Antibody Fv changes against a bacterial 4Fe-4S ferredoxin-type domain-containing protein

The target is a bacterial 4Fe-4S ferredoxin-type domain-containing protein, or possibly one domain of it: MQCSSCEKAKKKEFAVELDFEACKECGYCLDVCENEVFSPGSKFNAKGYRSMEVKNPENCIGCMKCFYNCPDFCIEIKGVD

The starting Fv, numbered sequentially along each chain: VH: EVQLVESGGGLVQPGGSLRLSCAASGFRMQNGMNHWVRQAPGKGLEWVASIGDMNVESSYADSVKGRFTISADTSKNTAYLQMNSLRAEDTAVYYCARSWDGDQQYWGQGTLVTVSS VL: DIQMTQSPSSLSASVGDRVTITCRASQSITMTYAWYQQKPGKAPKLLIYSFKYQTSGVPSRFSGSRSGTDFTLTISSLQPEDFATYYCQQQHYLIQTFGQGTKVEIK

A model of the two together, with the target as the first chain:
Amino acid sequence: MQCSSCEKAKKKEFAVELDFEACKECGYCLDVCENEVFSPGSKFNAKGYRSMEVKNPENCIGCMKCFYNCPDFCIEIKGVD
Amino acid sequence: EVQLVESGGGLVQPGGSLRLSCAASGFRMQNGMNHWVRQAPGKGLEWVASIGDMNVESSYADSVKGRFTISADTSKNTAYLQMNSLRAEDTAVYYCARSWDGDQQYWGQGTLVTVSS
Amino acid sequence: DIQMTQSPSSLSASVGDRVTITCRASQSITMTYAWYQQKPGKAPKLLIYSFKYQTSGVPSRFSGSRSGTDFTLTISSLQPEDFATYYCQQQHYLIQTFGQGTKVEIK
């Protein structure tokens, strides 16, 4: 019988936000994120960019690589308590 | 069935003008991007211009800036390329293309523009 | 000014071969690269967008990747219908640039 108390400790959660209108489609977040949090989006913003999309925010580990590499400052990562 | 059909190509003298149309059918132009891409005979692809369906911003290759104007009319499901002050080096097959909804991209069959004396 | 160099300009290959085509930018300023296939007399077809994402309906043998400023299209096992000219395309902001093309011919 497997012990349910042997499960890993609850993973810290992070809120991932992306400014749809600020994104200019550079794709760095797709490149640097090892957990597939982001994907190319399905819609274009008002300026004509296919904005990136937060696809799997539950996979975020808080490493901040996307934040530091976004040249348009459109990504924000916050811990959720 | 989704289709893009270019029209308005032809033979024109240097310094002349043409207006190309890209009529879309099988879907509604909404929240996408319109492109014109040209290919001179025997040569590679060259991007010409792009505009979103909302007409907020347009972009042009340096080789055509100031001479060509791209526009989109969602009520007519059509994108346009107004070409003024045409030069011999503008001779090419002109393709329209459209990016929209997810990863879908559609292309017309192309229309030939020949600029010759 | 971003210059893009696509290599090779042409190659000969047999059905079943692994084919690699590379597009190099003079600077790393965007990851928004696409790969297109064009057959004679036809419009281009989008294969790969945003450097590594395969367009729906494109066979799984086509893949895109990046190493530094080198963007690569790989065809893992060339099929008869894959003999065509391939173009990379960069988008930086709303400006697009095509590579010179790579003609893939049957050996």

All structures and binding effects here are predicted, not measured.

The first mutant, VL S28L with VL I29M, is predicted to diminish binding. VL S28 has a backbone hydrogen bond to target Y28, whereas leucine finds no lasting contact, and VL position 29 only grazes that tyrosine either way. VL T30 also loses its bond to the target C26 backbone, suggesting a disturbed CDR-L1. The starting design remains the incumbent.

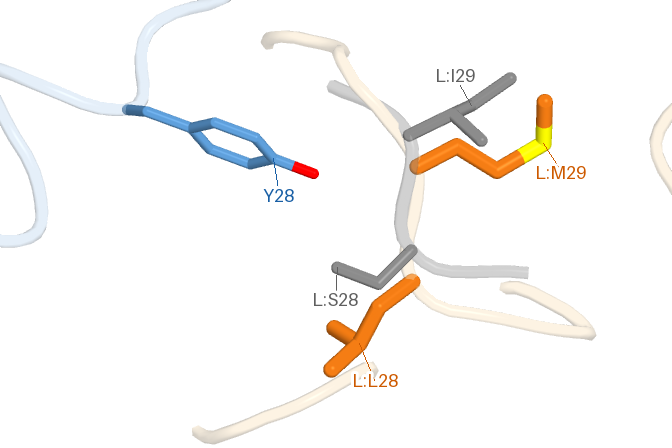
VL S28L and I29M beside target Y28, with old side chains gray, new ones orange and target residues blue. Dashes in these pictures mark polar contacts in a single prediction; the description keeps to bonds found in a majority of the models.

VH S99P with VL F51Y is far inferior by the score. The serine lies against target F44 and the phenylalanine against target D31. The mutant cannot be placed reliably, so contacts cannot say which change is responsible.

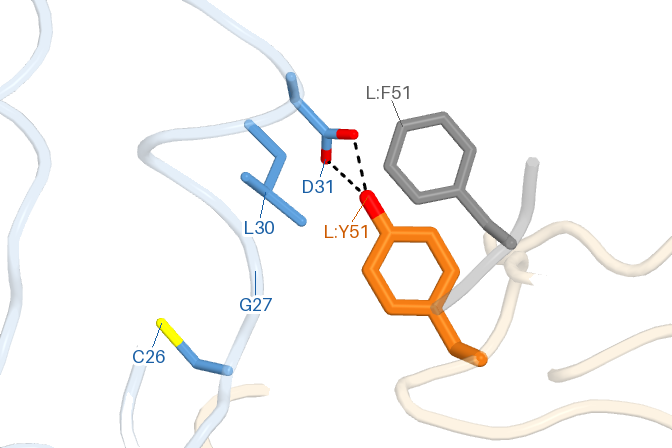
VL F51Y near target C26, G27, L30 and D31.

VL S50F with VL L94I is predicted to boost binding. Serine only brushes target L30 and P40, while phenylalanine rests against both, plus target E25, G27, R50 and M52. Isoleucine keeps leucine's contact with target Y49. Covering a partly hydrophobic patch with a ring is the likely benefit, though neither change is tested alone. Both carry forward.

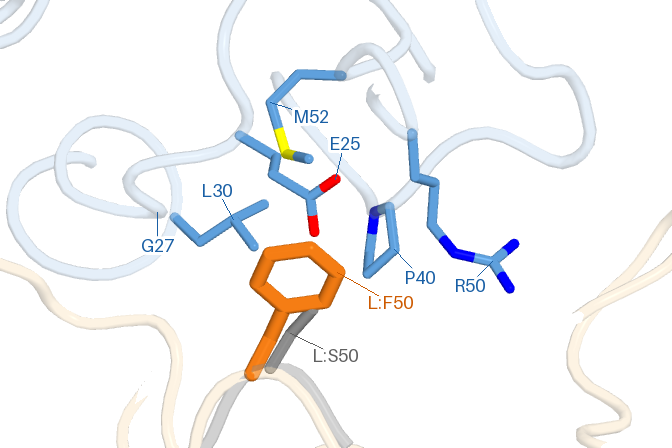
VL S50F among target E25, G27, L30, P40, R50 and M52.

Against this new incumbent, VL Y49Q with VL F50L is inferior by the score. Glutamine replaces the tyrosine's packing on target P40 and R50 with a hydrogen bond to that arginine. Leucine retains target L30, P40 and M52 but misses E25, G27 and R50, so hydrophobicity alone may not replace a broad ring.

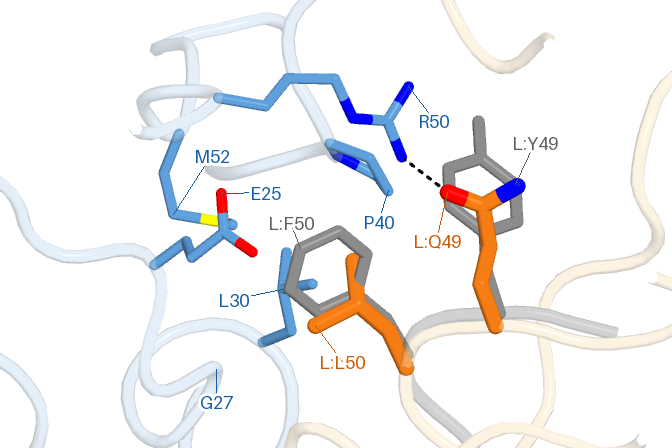
VL Y49Q and F50L with target E25, L30, P40, R50 and M52.

VH N31T with VL T32N is superior by the score. VH threonine preserves the bond to the target F44 backbone and the packing on target F44 and N45. VL asparagine keeps bonds to the target E25 and C26 backbones, but trades a side-chain bond to C26 for one to the E25 side chain, which its longer amide may reach more easily. VL Q91 releases target E25, and VL K52 gains a bond to the target L30 backbone. Credit cannot be divided, and both changes join the incumbent.

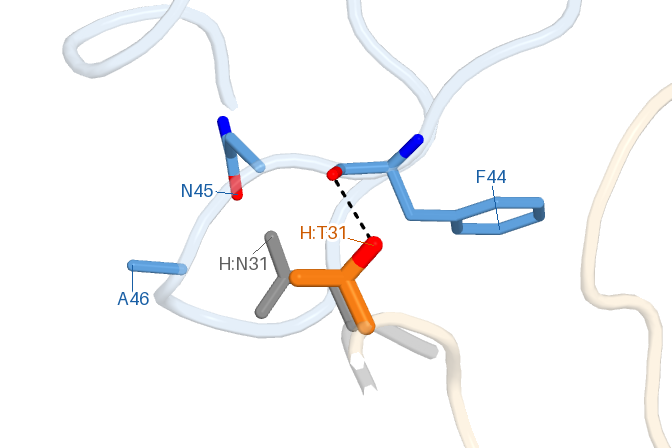
VH N31T beside target F44, N45 and A46.

Pairing VH E57I with VL Y53R is predicted to diminish binding sharply. In the incumbent, VH E57 forms a salt bridge with target K24, hydrogen-bonds to target Y49 and lies against it and K47. VL Y53 covers target L30 and P40. No dependable pose emerges, though removing a paired charge and putting another on a nonpolar patch could both hurt.

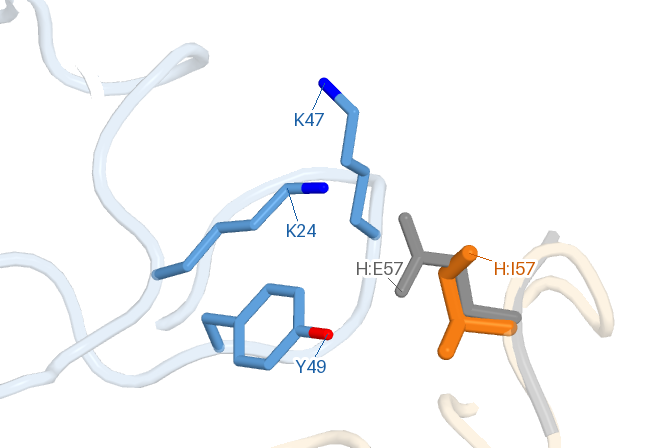
VH E57I, overlaid on the incumbent's pose, with target K24, K47 and Y49.

VH E57D with VL F50W comes out far inferior by the score. Aspartate keeps the bonds to target K24 and Y49 but, being shorter, apparently cannot also rest on K47. Tryptophan adds a hydrogen bond to target E25 while losing target R50. The salt bridge from VH D101 to target K43 also goes, as do CDR-L1 bonds to target C26 and Y28, so even conservative changes may disturb the wider fit.

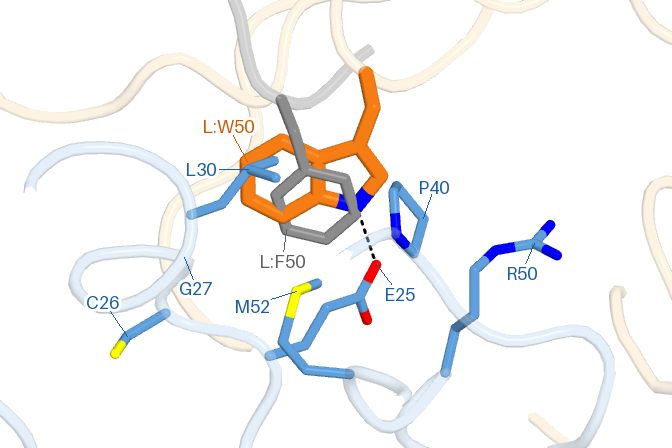
VL F50W among target E25, G27, L30, P40, R50 and M52.

VH E57W with VL M31N is predicted to diminish binding greatly. Tryptophan cannot form the salt bridge to target K24, and asparagine is shorter and more polar than the methionine lying across target G27, Y28 and D31. Without a trustworthy pose, these remain chemical guesses.

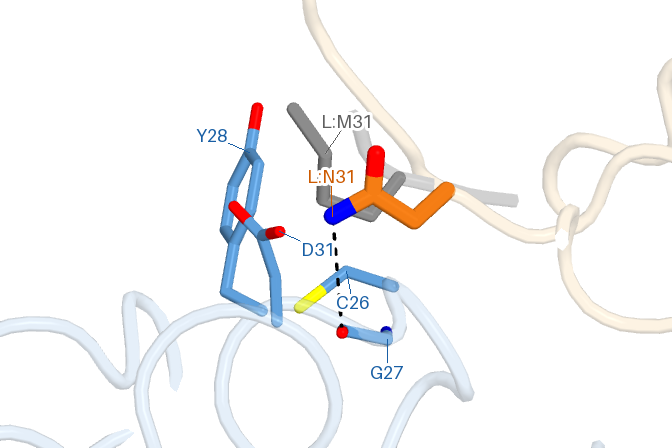
VL M31N near target C26, G27, Y28 and D31.

By the score, VH T31D with VH G102P is far inferior. Aspartate gives up threonine's hold on target F44 and N45. Proline touches target P40, G41 and R50 but loses glycine's backbone bonds to target S42 and R50, plausibly because it restricts the backbone and lacks an amide hydrogen. The Fv shifts, and VH E57 loses its salt bridge.

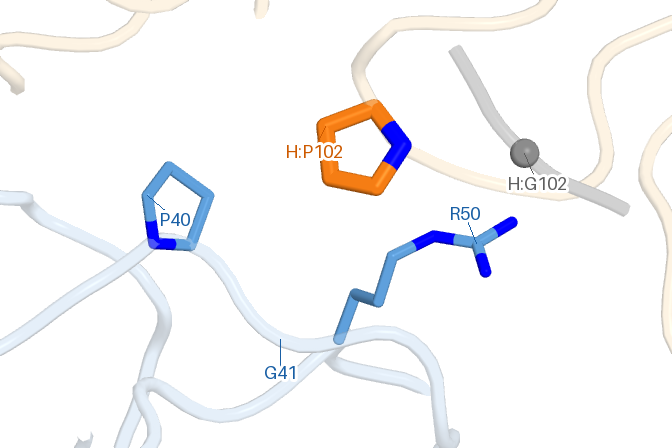
VH G102P with target P40, G41 and R50, the old binder overlaid on the new pose.

VH G52V with VL F50Y is predicted to diminish binding. Valine leans on target K47, which glycine hardly reaches, but VH V56 loses that contact and VH T31 loses its bond to target F44. Tyrosine, like tryptophan, bonds to target E25 and gives up target R50, hinting that this is a poor exchange.

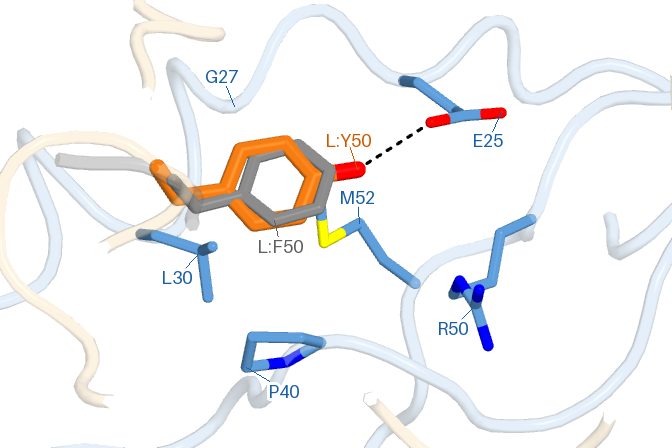
VL F50Y among target E25, G27, L30, P40, R50 and M52.

The mutant carrying VH E57F and VH D101E is far inferior by the score. Phenylalanine meets target A46 and K47 but forfeits the bonds to target K24 and Y49. Glutamate at VH 101 keeps the charge yet loses the salt bridge to target K43, suggesting that length matters too. VH T31 also lets go of target F44 and N45.

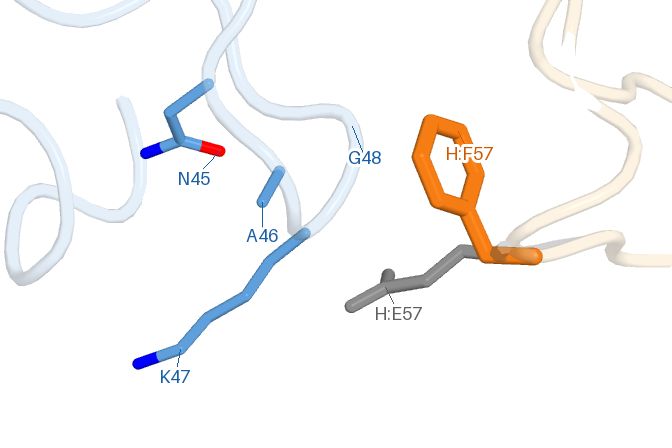
VH E57F with target N45, A46, K47 and G48, the old binder overlaid on the new pose.

VH W100F with VL Y53R is predicted to diminish binding substantially. Either ring at VH 100 only skims the target, so direct contacts explain little there. Arginine keeps target P40 but loses L30. Elsewhere, the VH D101 salt bridge and CDR-L1 bonds to target Y28 and the E25 backbone disappear.

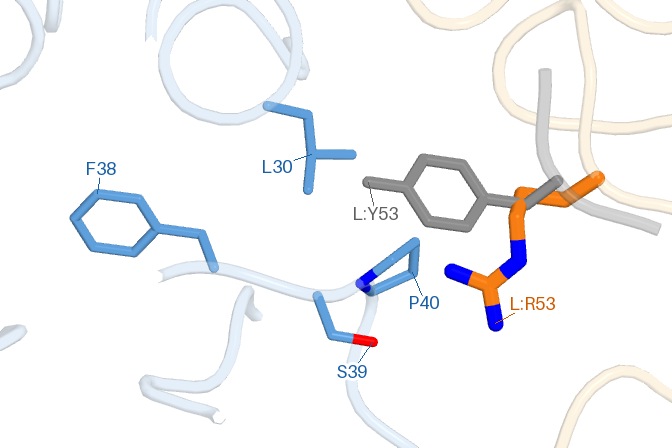
VL Y53R near target L30, F38, S39 and P40.

Combining VH G32M and VH E57H gives a mutant far inferior by the score. Glycine sits at the edge of target F44 and G48, where methionine may not fit, and a mostly neutral histidine is unlikely to replace glutamate's pairing with target K24. The pose is too uncertain to check either idea.

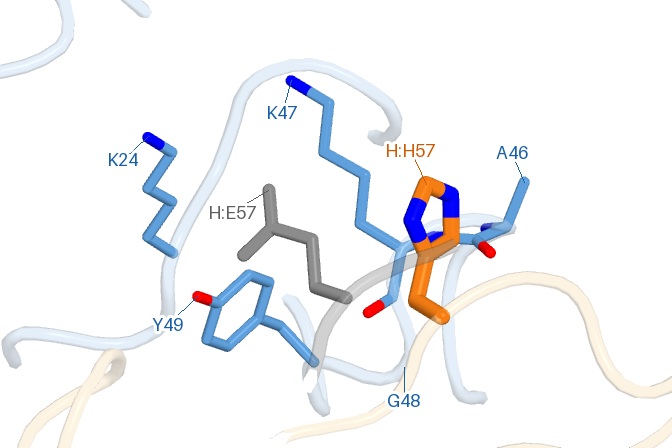
VH E57H near target K24, A46, K47, G48 and Y49.

VH T31P with VL M31L is predicted to diminish binding. Proline loses target N45 and the bond to target F44, which it now scarcely contacts. Leucine reproduces methionine's backbone bond to target C26 and its packing on G27, Y28 and D31. That points tentatively to the proline, although VL K52 also loses its bond to target L30.

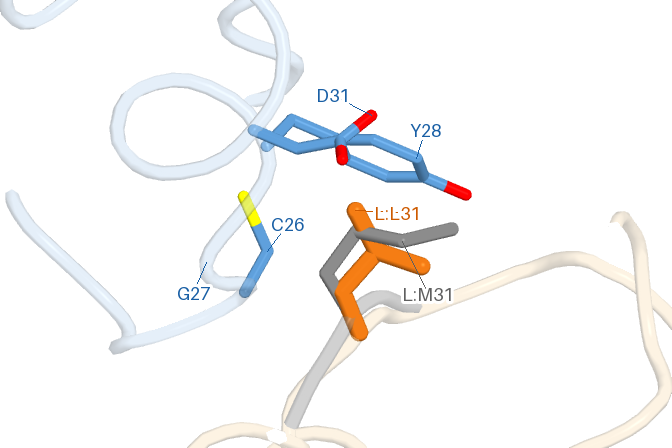
VL M31L beside target C26, G27, Y28 and D31.

VL F51P with VL Y53V is inferior by the score. Proline abandons phenylalanine's contact with target D31, and valine reaches target P40 but not L30. VL Y49 and F50 both come away from target R50, so the replaced rings may also help position their neighbours.

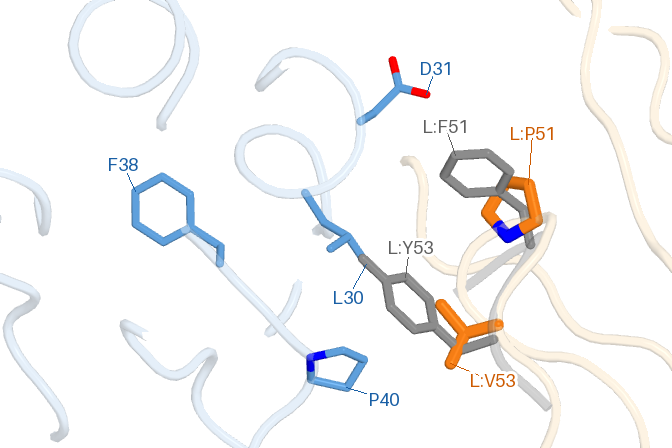
VL F51P and Y53V with target L30, D31, F38 and P40.

VH G32L with VL M31L is predicted to diminish binding severely. VL leucine again preserves methionine's contacts. VH leucine finds no stable partner, while VH T31 loses its bond to target F44 and VH M33 leaves target G48. Bulk in place of glycine probably distorts CDR-H1, and new VL bonds to target E25 do not compensate.

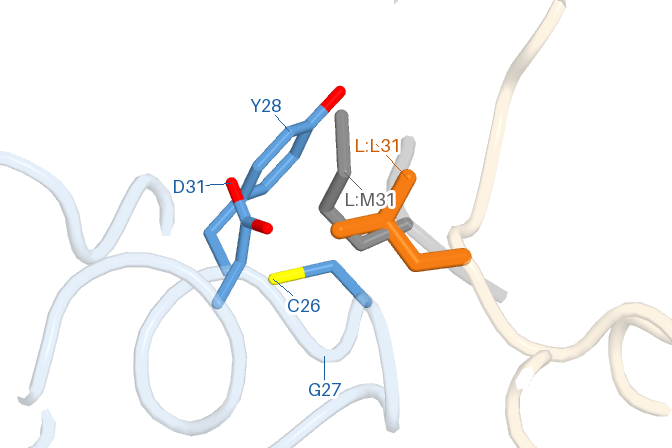
VL M31L in this mutant, with target C26, G27, Y28 and D31.

The best design overall carries VH N31T and VL T32N, S50F and L94I, and is far superior to the start by the score: VH: EVQLVESGGGLVQPGGSLRLSCAASGFRMQTGMNHWVRQAPGKGLEWVASIGDMNVESSYADSVKGRFTISADTSKNTAYLQMNSLRAEDTAVYYCARSWDGDQQYWGQGTLVTVSS VL: DIQMTQSPSSLSASVGDRVTITCRASQSITMNYAWYQQKPGKAPKLLIYFFKYQTSGVPSRFSGSRSGTDFTLTISSLQPEDFATYYCQQQHYIIQTFGQGTKVEIK

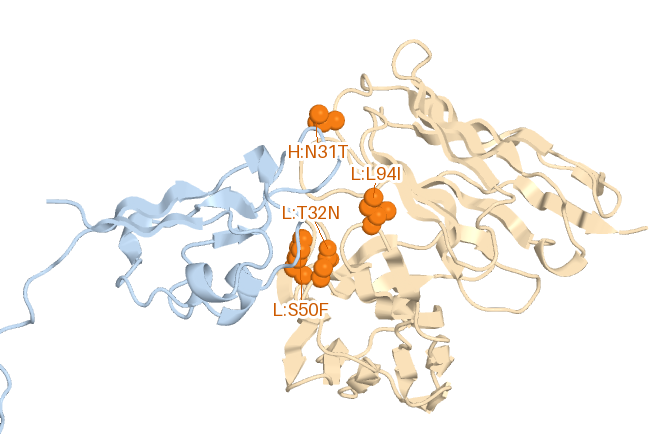
The final complex, with the target pale blue, the binder pale orange and side chains that differ from the start as orange spheres.

Because changes come in pairs, the preferences at single positions are inferences. The predictions favor an aromatic cluster at VL Y49, F50, F51 and Y53 over target L30, D31, P40, R50 and M52. Phenylalanine suits VL 50, where it alone among the residues tried packs against target R50. They also favor an intact CDR-L1 backbone along target C26 and Y28, a nonpolar side chain at VL 31, asparagine at VL 32 for target E25, and an aliphatic residue at VL 94 against target Y49.

In VH, the predictions favor glutamate at 57 and aspartate at 101 for target K24 and K43, a small neutral hydrogen-bonding residue at 31 for target F44, and glycine at 32 and 102. They argue against proline in these contact loops, arginine at VL 53, and changing the length or charge of either acid. Every mutant that replaces VH E57 is predicted to bind far more weakly.